The target is the Immunity MXAN-0049 protein domain-containing protein from a Sphingopyxis species.

Target sequence: MTLDATRYDLLNEDDLFKSSKLGRNLYVVPNSDLRGYYGLPEMLERPRLRLNARRQLLDFYGYGPYFVSARAREHLLSVDPSAFEFVECETVGAKGEALEAYWMMDIARLVMNFDEQASEFITYAERNPEAPDTTTNPLISELIDIRLMAGFPDDHRAFRFSRYIRCFVADEILVDGWIKAGLRGAQFTPLQRPTAAEMKRRSRYIIPTTWYRRLQAERP

Starting minibinder sequence: NLKELLKQSSLADKAIAKEAFDLQDDAVRKIRADKMDQKDVSKRLEQIADVASKIENPELKQLTSFVARAFVLVVFEDHEKEMAKKRGQ

Modelled complex:
Amino acid sequence: MTLDATRYDLLNEDDLFKSSKLGRNLYVVPNSDLRGYYGLPEMLERPRLRLNARRQLLDFYGYGPYFVSARAREHLLSVDPSAFEFVECETVGAKGEALEAYWMMDIARLVMNFDEQASEFITYAERNPEAPDTTTNPLISELIDIRLMAGFPDDHRAFRFSRYIRCFVADEILVDGWIKAGLRGAQFTPLQRPTAAEMKRRSRYIIPTTWYRRLQAERP
Amino acid sequence: NLKELLKQSSLADKAIAKEAFDLQDDAVRKIRADKMDQKDVSKRLEQIADVASKIENPELKQLTSFVARAFVLVVFEDHEKEMAKKRGQ
Repeated sequence: MTLDATRYDLLNEDDLFKSSKLGRNLYVVPNSDLRGYYGLPEMLERPRLRLNARRQLLDFYGYGPYFVSARAREHLLSVDPSAFEFVECETVGAKGEALEAYWMMDIARLVMNFDEQASEFITYAERNPEAPDTTTNPLISELIDIRLMAGFPDDHRAFRFSRYIRCFVADEILVDGWIKAGLRGAQFTPLQRPTAAEMKRRSRYIIPTTWYRRLQAERP
Repeated sequence: NLKELLKQSSLADKAIAKEAFDLQDDAVRKIRADKMDQKDVSKRLEQIADVASKIENPELKQLTSFVARAFVLVVFEDHEKEMAKKRGQ
């Protein structure tokens, strides 16, 4: 067994069910400019969500804050009861009809540190020398191959890196259970060298261009 | 976890964190009004980092810097994407 036996993925919206198609019909009532980076803000009233899926509702929408079905919420709570915050939405269909409740959700667990010496990533400063973040500790633009610090808790299955803000991280227990439960609306980006299975399951996995190129170059 | 850190922080650290988040709020407003370009945003990120560096608690220092800068960056990138879309129409 290697030090990287535990696998982690970025959880992203499913490309097949693009959020732009559904985003026009979504309503969010945020009362904070944080847009979920601190977990969910205090809500003055229930957020209102309009779902207008043509054929089938998804279990996961958005890119921060997120919106999840009751089934997805149950899965997330079962694997990591302390990583997420939820607020029930008034959920309606295209004609304003009441639908099964969906939940506004965001990750509340921030992880500051990972094993940078054992990891590969690109900062905003490196990506563009005239980039907005030229500070001495710049934010990360791309995660390529990430190793966590020794002793990272096994039961912290979901979290957001403080230096990488666009989406959150989930371990393989969460991801495998998500897939096995048939939950829809998410795709996964490996945070380490993709496996052969991940390379072949493109409906579930987004393979980063960096890894795609490397694995192509390794073929005889 | 940041919300809990702030609740438990000294009055001095809270005041510095507030200054950093006030700089974030000001930048967000100006970006949304189309009054900050890339160089303006970069300067603001450095300003936020400088203010946050004065925080005594090491965890709060780093989180305040990362979170306030990240929000400005996200708002700026989203704004630039919207402006590019309008120009393409």

All structures and binding effects described here come from computation rather than experiment.

The first candidate changes the binder's R to L at position 32, L to Y at 45 and E to Q at 77, and is predicted to bind far more weakly. No reliable bound arrangement emerges. Binder E77 originally hydrogen-bonds to target Y124 and forms a salt bridge with target R166, a pairing that neutral glutamine cannot make. Tyrosine may also crowd target P132 and D133. The starting sequence remains the working design.

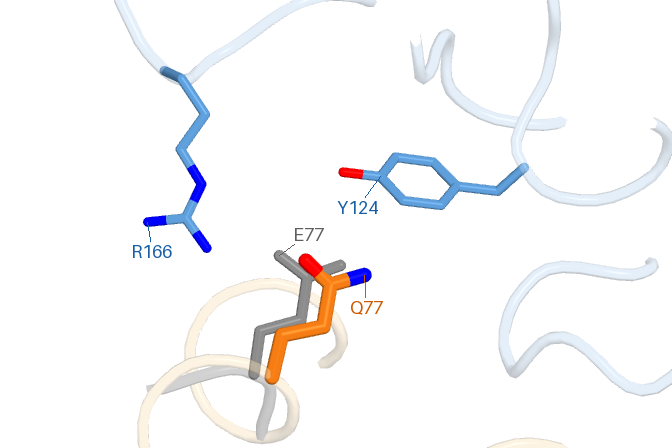
E to Q at binder position 77 near target Y124 and R166, with the old side chain gray, the new one orange and target residues blue. Each close-up shows one of several predicted models, with close polar atoms joined by dashes; some don't hold up in repeat predictions, and the text doesn't count them.

Mutating Q to E at position 38, S to D at 42, Q to E at 62 and F to K at 71 is computed to be unfavorable. The binder's placement becomes uncertain. The original residues touch target E130, P132, T134, M112 and Y37, so new acids near E130 and D133 may be repelled. The candidate is dropped.

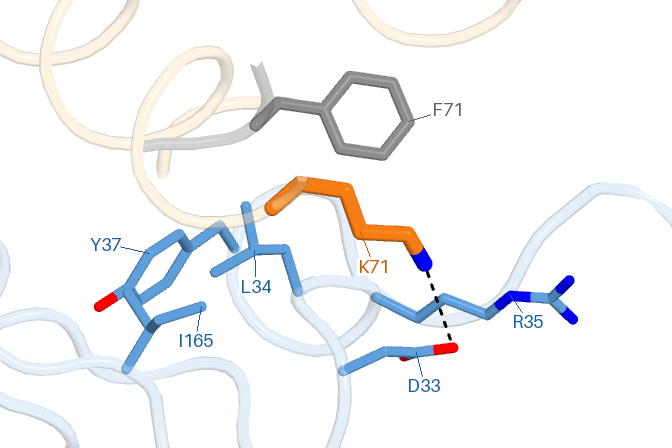
F to K at binder position 71, with target D33, R35 and Y37.

Changing V to M at position 67 and F to R at 71 is expected to help. On the fourth helix, methionine reaches target Y37 where valine met Y38. Arginine gives up phenylalanine's contact with Y37 for a salt bridge to target D33 and packing against R35. Either could supply the gain, and both enter the working design.

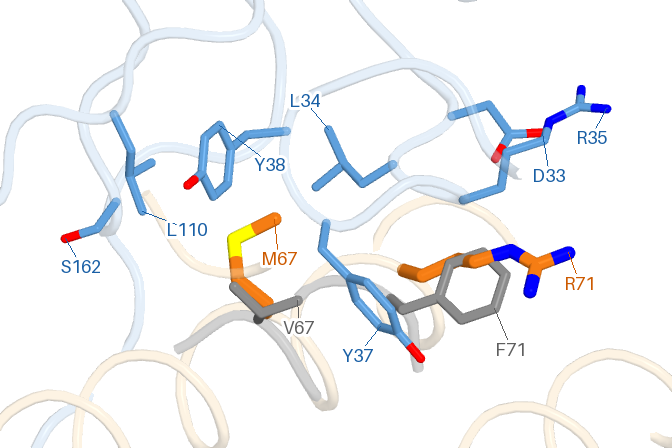
V to M at binder position 67 and F to R at 71, with target D33, R35, Y37 and Y38.

With Q to P at position 38, S to A at 42 and V to N at 74, the predicted effect is negative. Proline and alanine cannot keep the side-chain hydrogen bonds to the target backbone at E130 and P132. Asparagine only grazes the target where valine rested on I165 and R166. The binder shifts, and the working design stands.

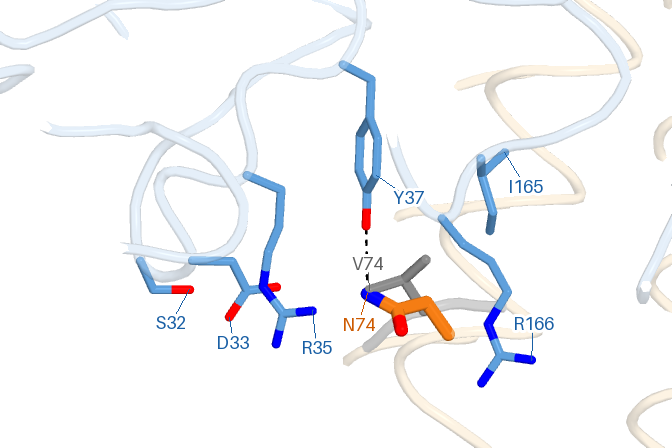
V to N at binder position 74, with target R35, Y37, I165 and R166.

Shortening L to V at position 45 and L to A at 60 is predicted to weaken binding. On the third helix, valine still meets target P132 but no longer D133, and binder K3 loses its salt bridge to target E85. Position 60 makes no lasting target contact either way, so any effect there is probably indirect. Neither mutation is kept.

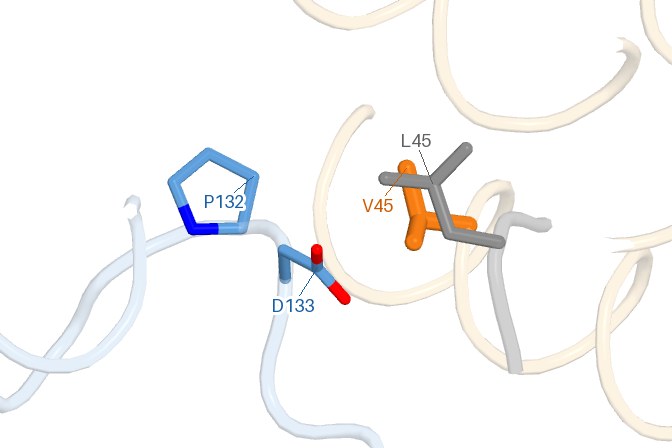
L to V at binder position 45, with target P132 and D133.

The next candidate takes L to N at position 63, F to S at 66, R to D at 71 and L to I at 73, and is computed to be strongly unfavorable. It has no dependable docked position. Binder L63 had covered the target's hydrophobic L110 and M112, a poor setting for asparagine, and aspartate puts a like charge where arginine paired with target D33. It is discarded.

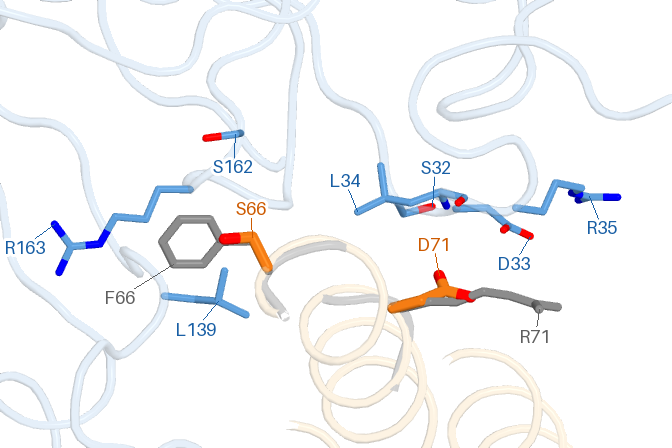
F to S at binder position 66 and R to D at 71, with target D33, R35, L139 and S162.

Replacing L with V at position 2 and F with Q at 66 is expected to hurt. Valine keeps target Y38 and adds L110. Glutamine trades the ring's packing on target N137, L139, S162 and R163 for hydrogen bonds to S162 and the N137 backbone. Binder Q38 and S42 lose backbone partners on the target, which may outweigh those gains. The working design is unchanged.

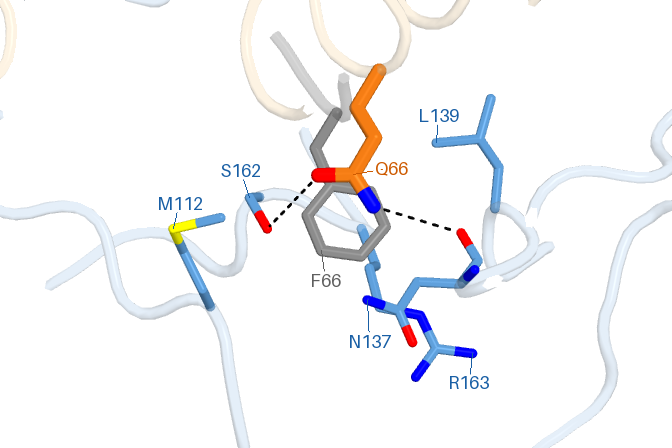
F to Q at binder position 66, with target N137, L139, S162 and R163.

A candidate with S to A at position 42, F to D at 66, M to V at 67 and V to N at 74 is predicted to bind more tightly. The binder shifts, loosening its third helix from target P132. Aspartate hydrogen-bonds to target N137 and S162, valine returns to target Y38, and binder N74 makes a backbone hydrogen bond to target R166. The mutations at 42 and 74 appeared in an earlier losing combination, so context seems to matter. This becomes the working design.

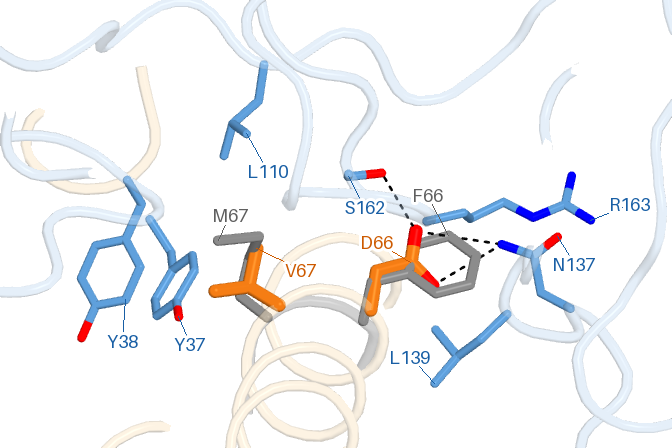
F to D at binder position 66 and M to V at 67, with target Y37, Y38, N137 and S162.

For L to Y at position 63, D to N at 66, R to L at 69 and E to Y at 77, the predicted effect is strongly negative. The model finds no convincing complex. Leucine cannot reproduce binder R69's salt bridge to target D133 or its hydrogen bonds to T135 and N137, and tyrosine at 77 removes the charge facing target R166. None is retained.

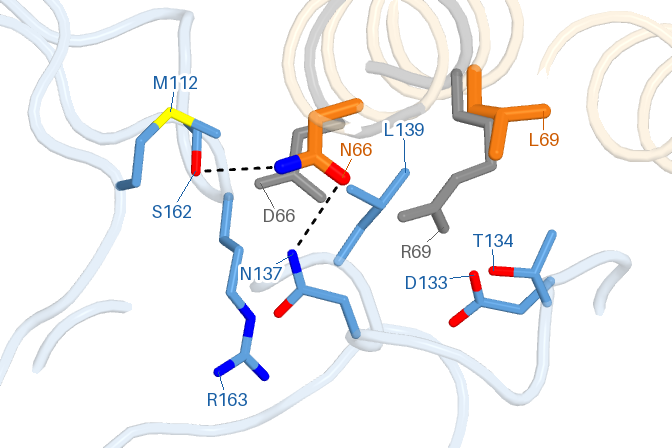
D to N at binder position 66 and R to L at 69, with target D133, N137 and S162.

Swapping K to R at position 7 and E to R at 46 is computed to be roughly neutral. Position 7 stays clear of the target, and 46 only brushes target T134 with either charge, which probably explains the indifference. The working design stays.

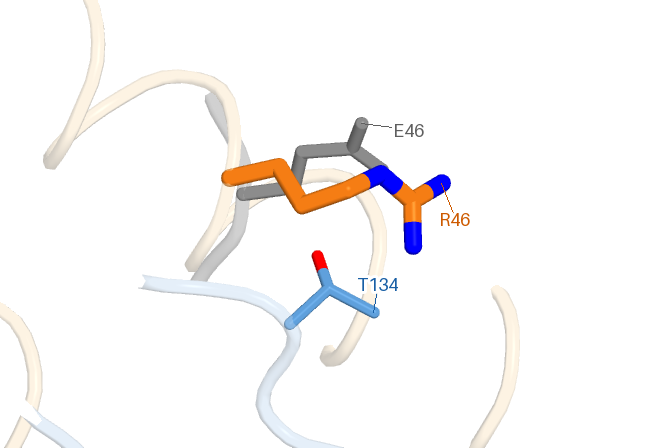
E to R at binder position 46, with target T134.

Mutating F to L at position 21, R to Y at 32 and R to E at 71 is predicted to weaken binding. Leucine settles on target Y38, tyrosine on V28 and V29, and glutamate pairs with target R35. However, both arginines' salt bridges to target D33 disappear, and the binder moves, breaking N74's hydrogen bond to target R166. The new contacts apparently do not compensate, and the candidate is set aside.

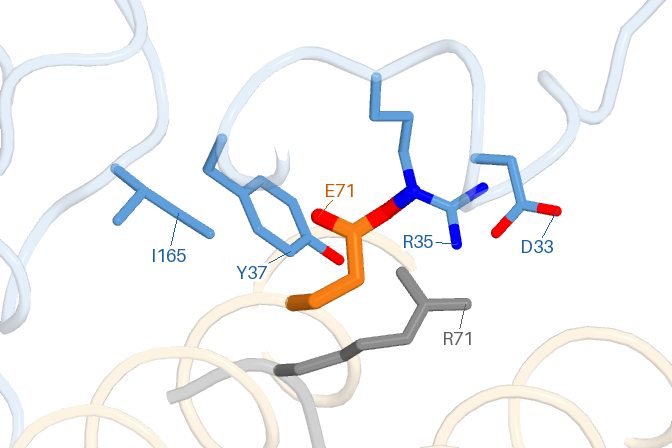
R to E at binder position 71, with target D33, R35 and Y37.

Changing N to W at position 1 and R to Y at 69 is expected to hurt badly. No trustworthy binding geometry results. Binder N1 hardly reached the target, whereas R69 tied together target D133, T135, N137 and L139. Losing that arginine is the likelier cause, although the bulky tryptophan could contribute. Both are rejected.

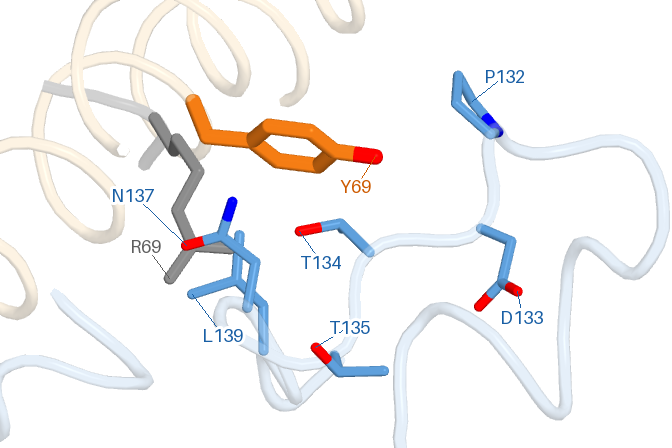
R to Y at binder position 69, with target D133, T135, N137 and L139.

Combining Q to H at position 38, L to D at 63, D to P at 66 and R to Q at 69 is computed to be highly unfavorable. The docking is again unresolved. Aspartate brings charge to target L110 and M112, proline probably distorts the fourth helix, and glutamine cannot form the salt bridge with target D133. The working design holds.

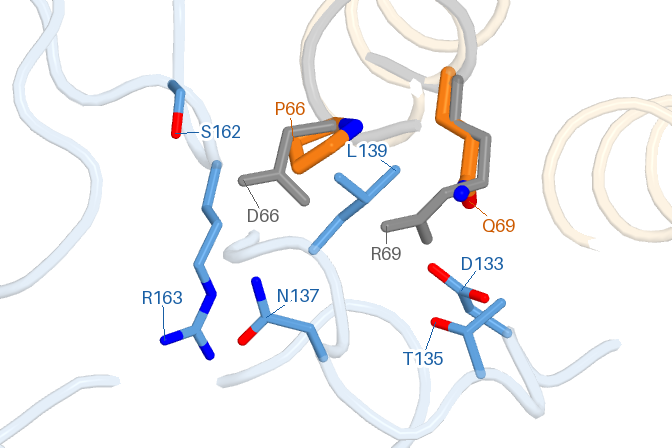
D to P at binder position 66 and R to Q at 69, with target D133, N137 and S162.

The candidate with E to D at position 46, E to S at 59, V to S at 67 and A to V at 70 is predicted to bind much more weakly. Position 46 remains marginal, binder S59 nearly loses target M112, and binder S67 moves from target Y38 to Y37. Valine at 70 adds target Y37, L139 and R163 to alanine's contact with I165. These contacts do not readily explain so large a loss, though crowding at 70 is possible. It is not adopted.

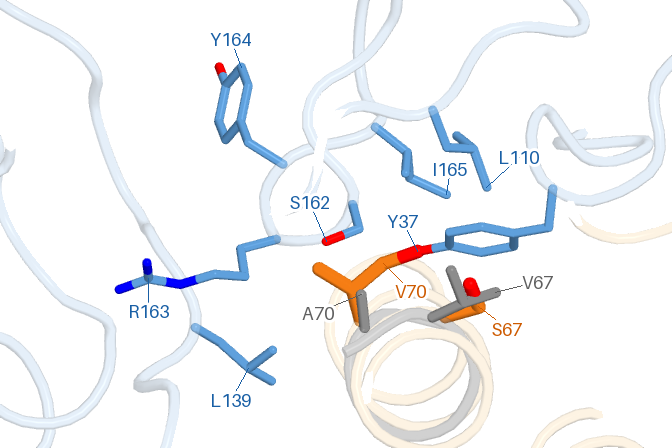
V to S at binder position 67 and A to V at 70, with target Y37, L139, R163 and I165.

Taking L to V at position 45, E to K at 59 and R to F at 71 is predicted to strengthen binding. Position 45 is now off the interface with either residue, and lysine lies against target M112 as glutamate did. Phenylalanine gives up the salt bridge to target D33 and only skims L34 and I165. The contacts leave the gain unexplained, but all three mutations join the working design.

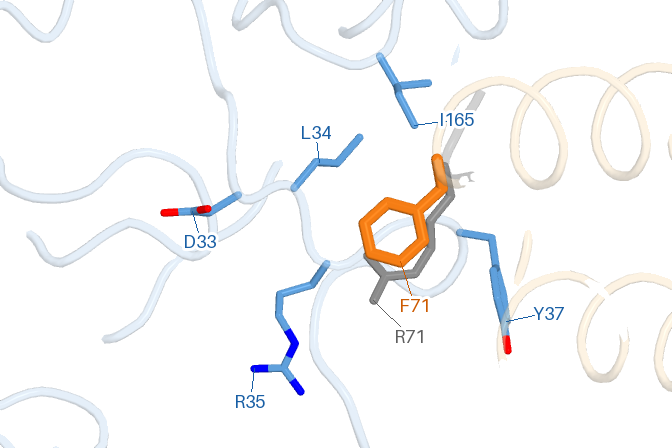
R to F at binder position 71, with target D33, L34, Y37 and I165.

With Q to P at position 38 and F to R at 71, the predicted effect is negative. Arginine now leans on target Y37 without recovering the D33 salt bridge. Position 38 makes only glancing contact either way, though proline could disturb the third helix. The working design is retained.

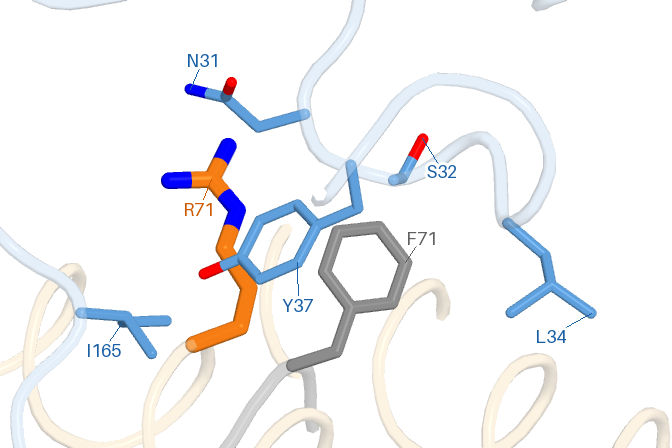
F to R at binder position 71, with target L34, Y37 and I165.

Mutating K to R at position 3, F to I at 21 and L to G at 73 is expected to hurt substantially. Arginine hydrogen-bonds to the target backbone at Y38 and L40 but lacks lysine's salt bridge to E85. Isoleucine loses target Y37, while glycine abandons target Y124 and may destabilize the helix. The candidate is dropped.

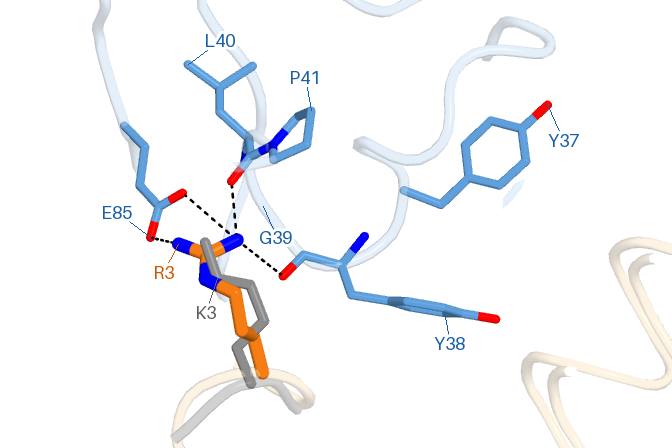
K to R at binder position 3, with target Y38, L40 and E85.

Changing S to P at position 10 and Q to P at 38 is computed to be unfavorable. Position 10, in a loop, has no persistent target contact, and 38 loses only a faint touch on target N128 and A131. The contacts explain little, so backbone strain is a possible cause. Neither proline is kept.

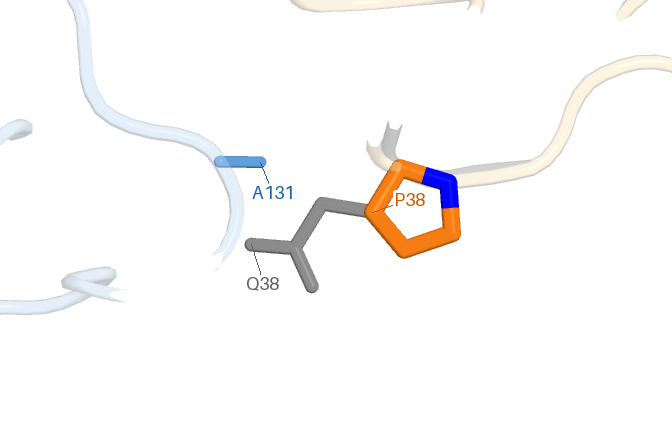
Q to P at binder position 38, with target A131.

The best design is therefore the working design carrying A42, V45, K59, D66 and N74, with V67 and F71 back as they began. It is predicted to bind far more tightly than the start, with a confidently modelled interface.

Final sequence: NLKELLKQSSLADKAIAKEAFDLQDDAVRKIRADKMDQKDVAKRVEQIADVASKIENPKLKQLTSDVARAFVLNVFEDHEKEMAKKRGQ

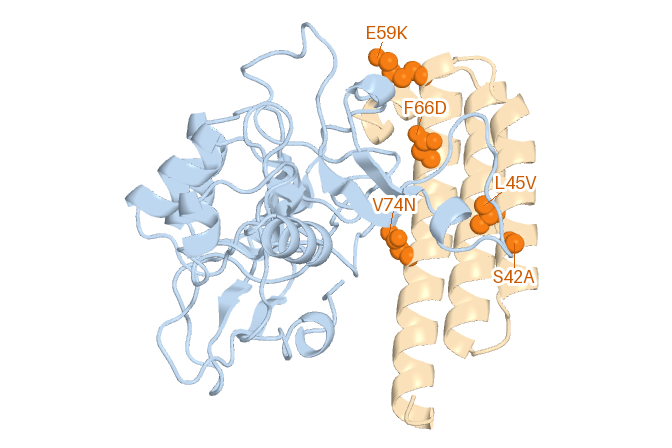
The final complex, with the target pale blue, the binder pale orange and side chains that differ from the start as orange spheres.

The predictions favor an interface carried mainly by the binder's fourth helix, though no mutation was tested alone. Its polar anchors are arginine at 69 for target D133 and N137, aspartate at 66 for target N137 and S162, and N74 with acids at 77 and 78 around target R166. Between them, the target suits nonpolar side chains: leucine at 63 against L110 and M112, valine at 67 against Y37, a small alanine at 70 against L139 and I165, and leucine at 73 against Y124. Outside that helix, binder L2 and F21 also cover target Y37, while lysine at 3 reaches target E85 and the L40 backbone.

Binder positions 7 and 46 appear tolerant, and the preference at 71 seems to depend on the surrounding sequence. The predictions argue against replacing binder R69, E77, L63 or L73, since every candidate doing so fares much worse, and against introducing proline into the helices.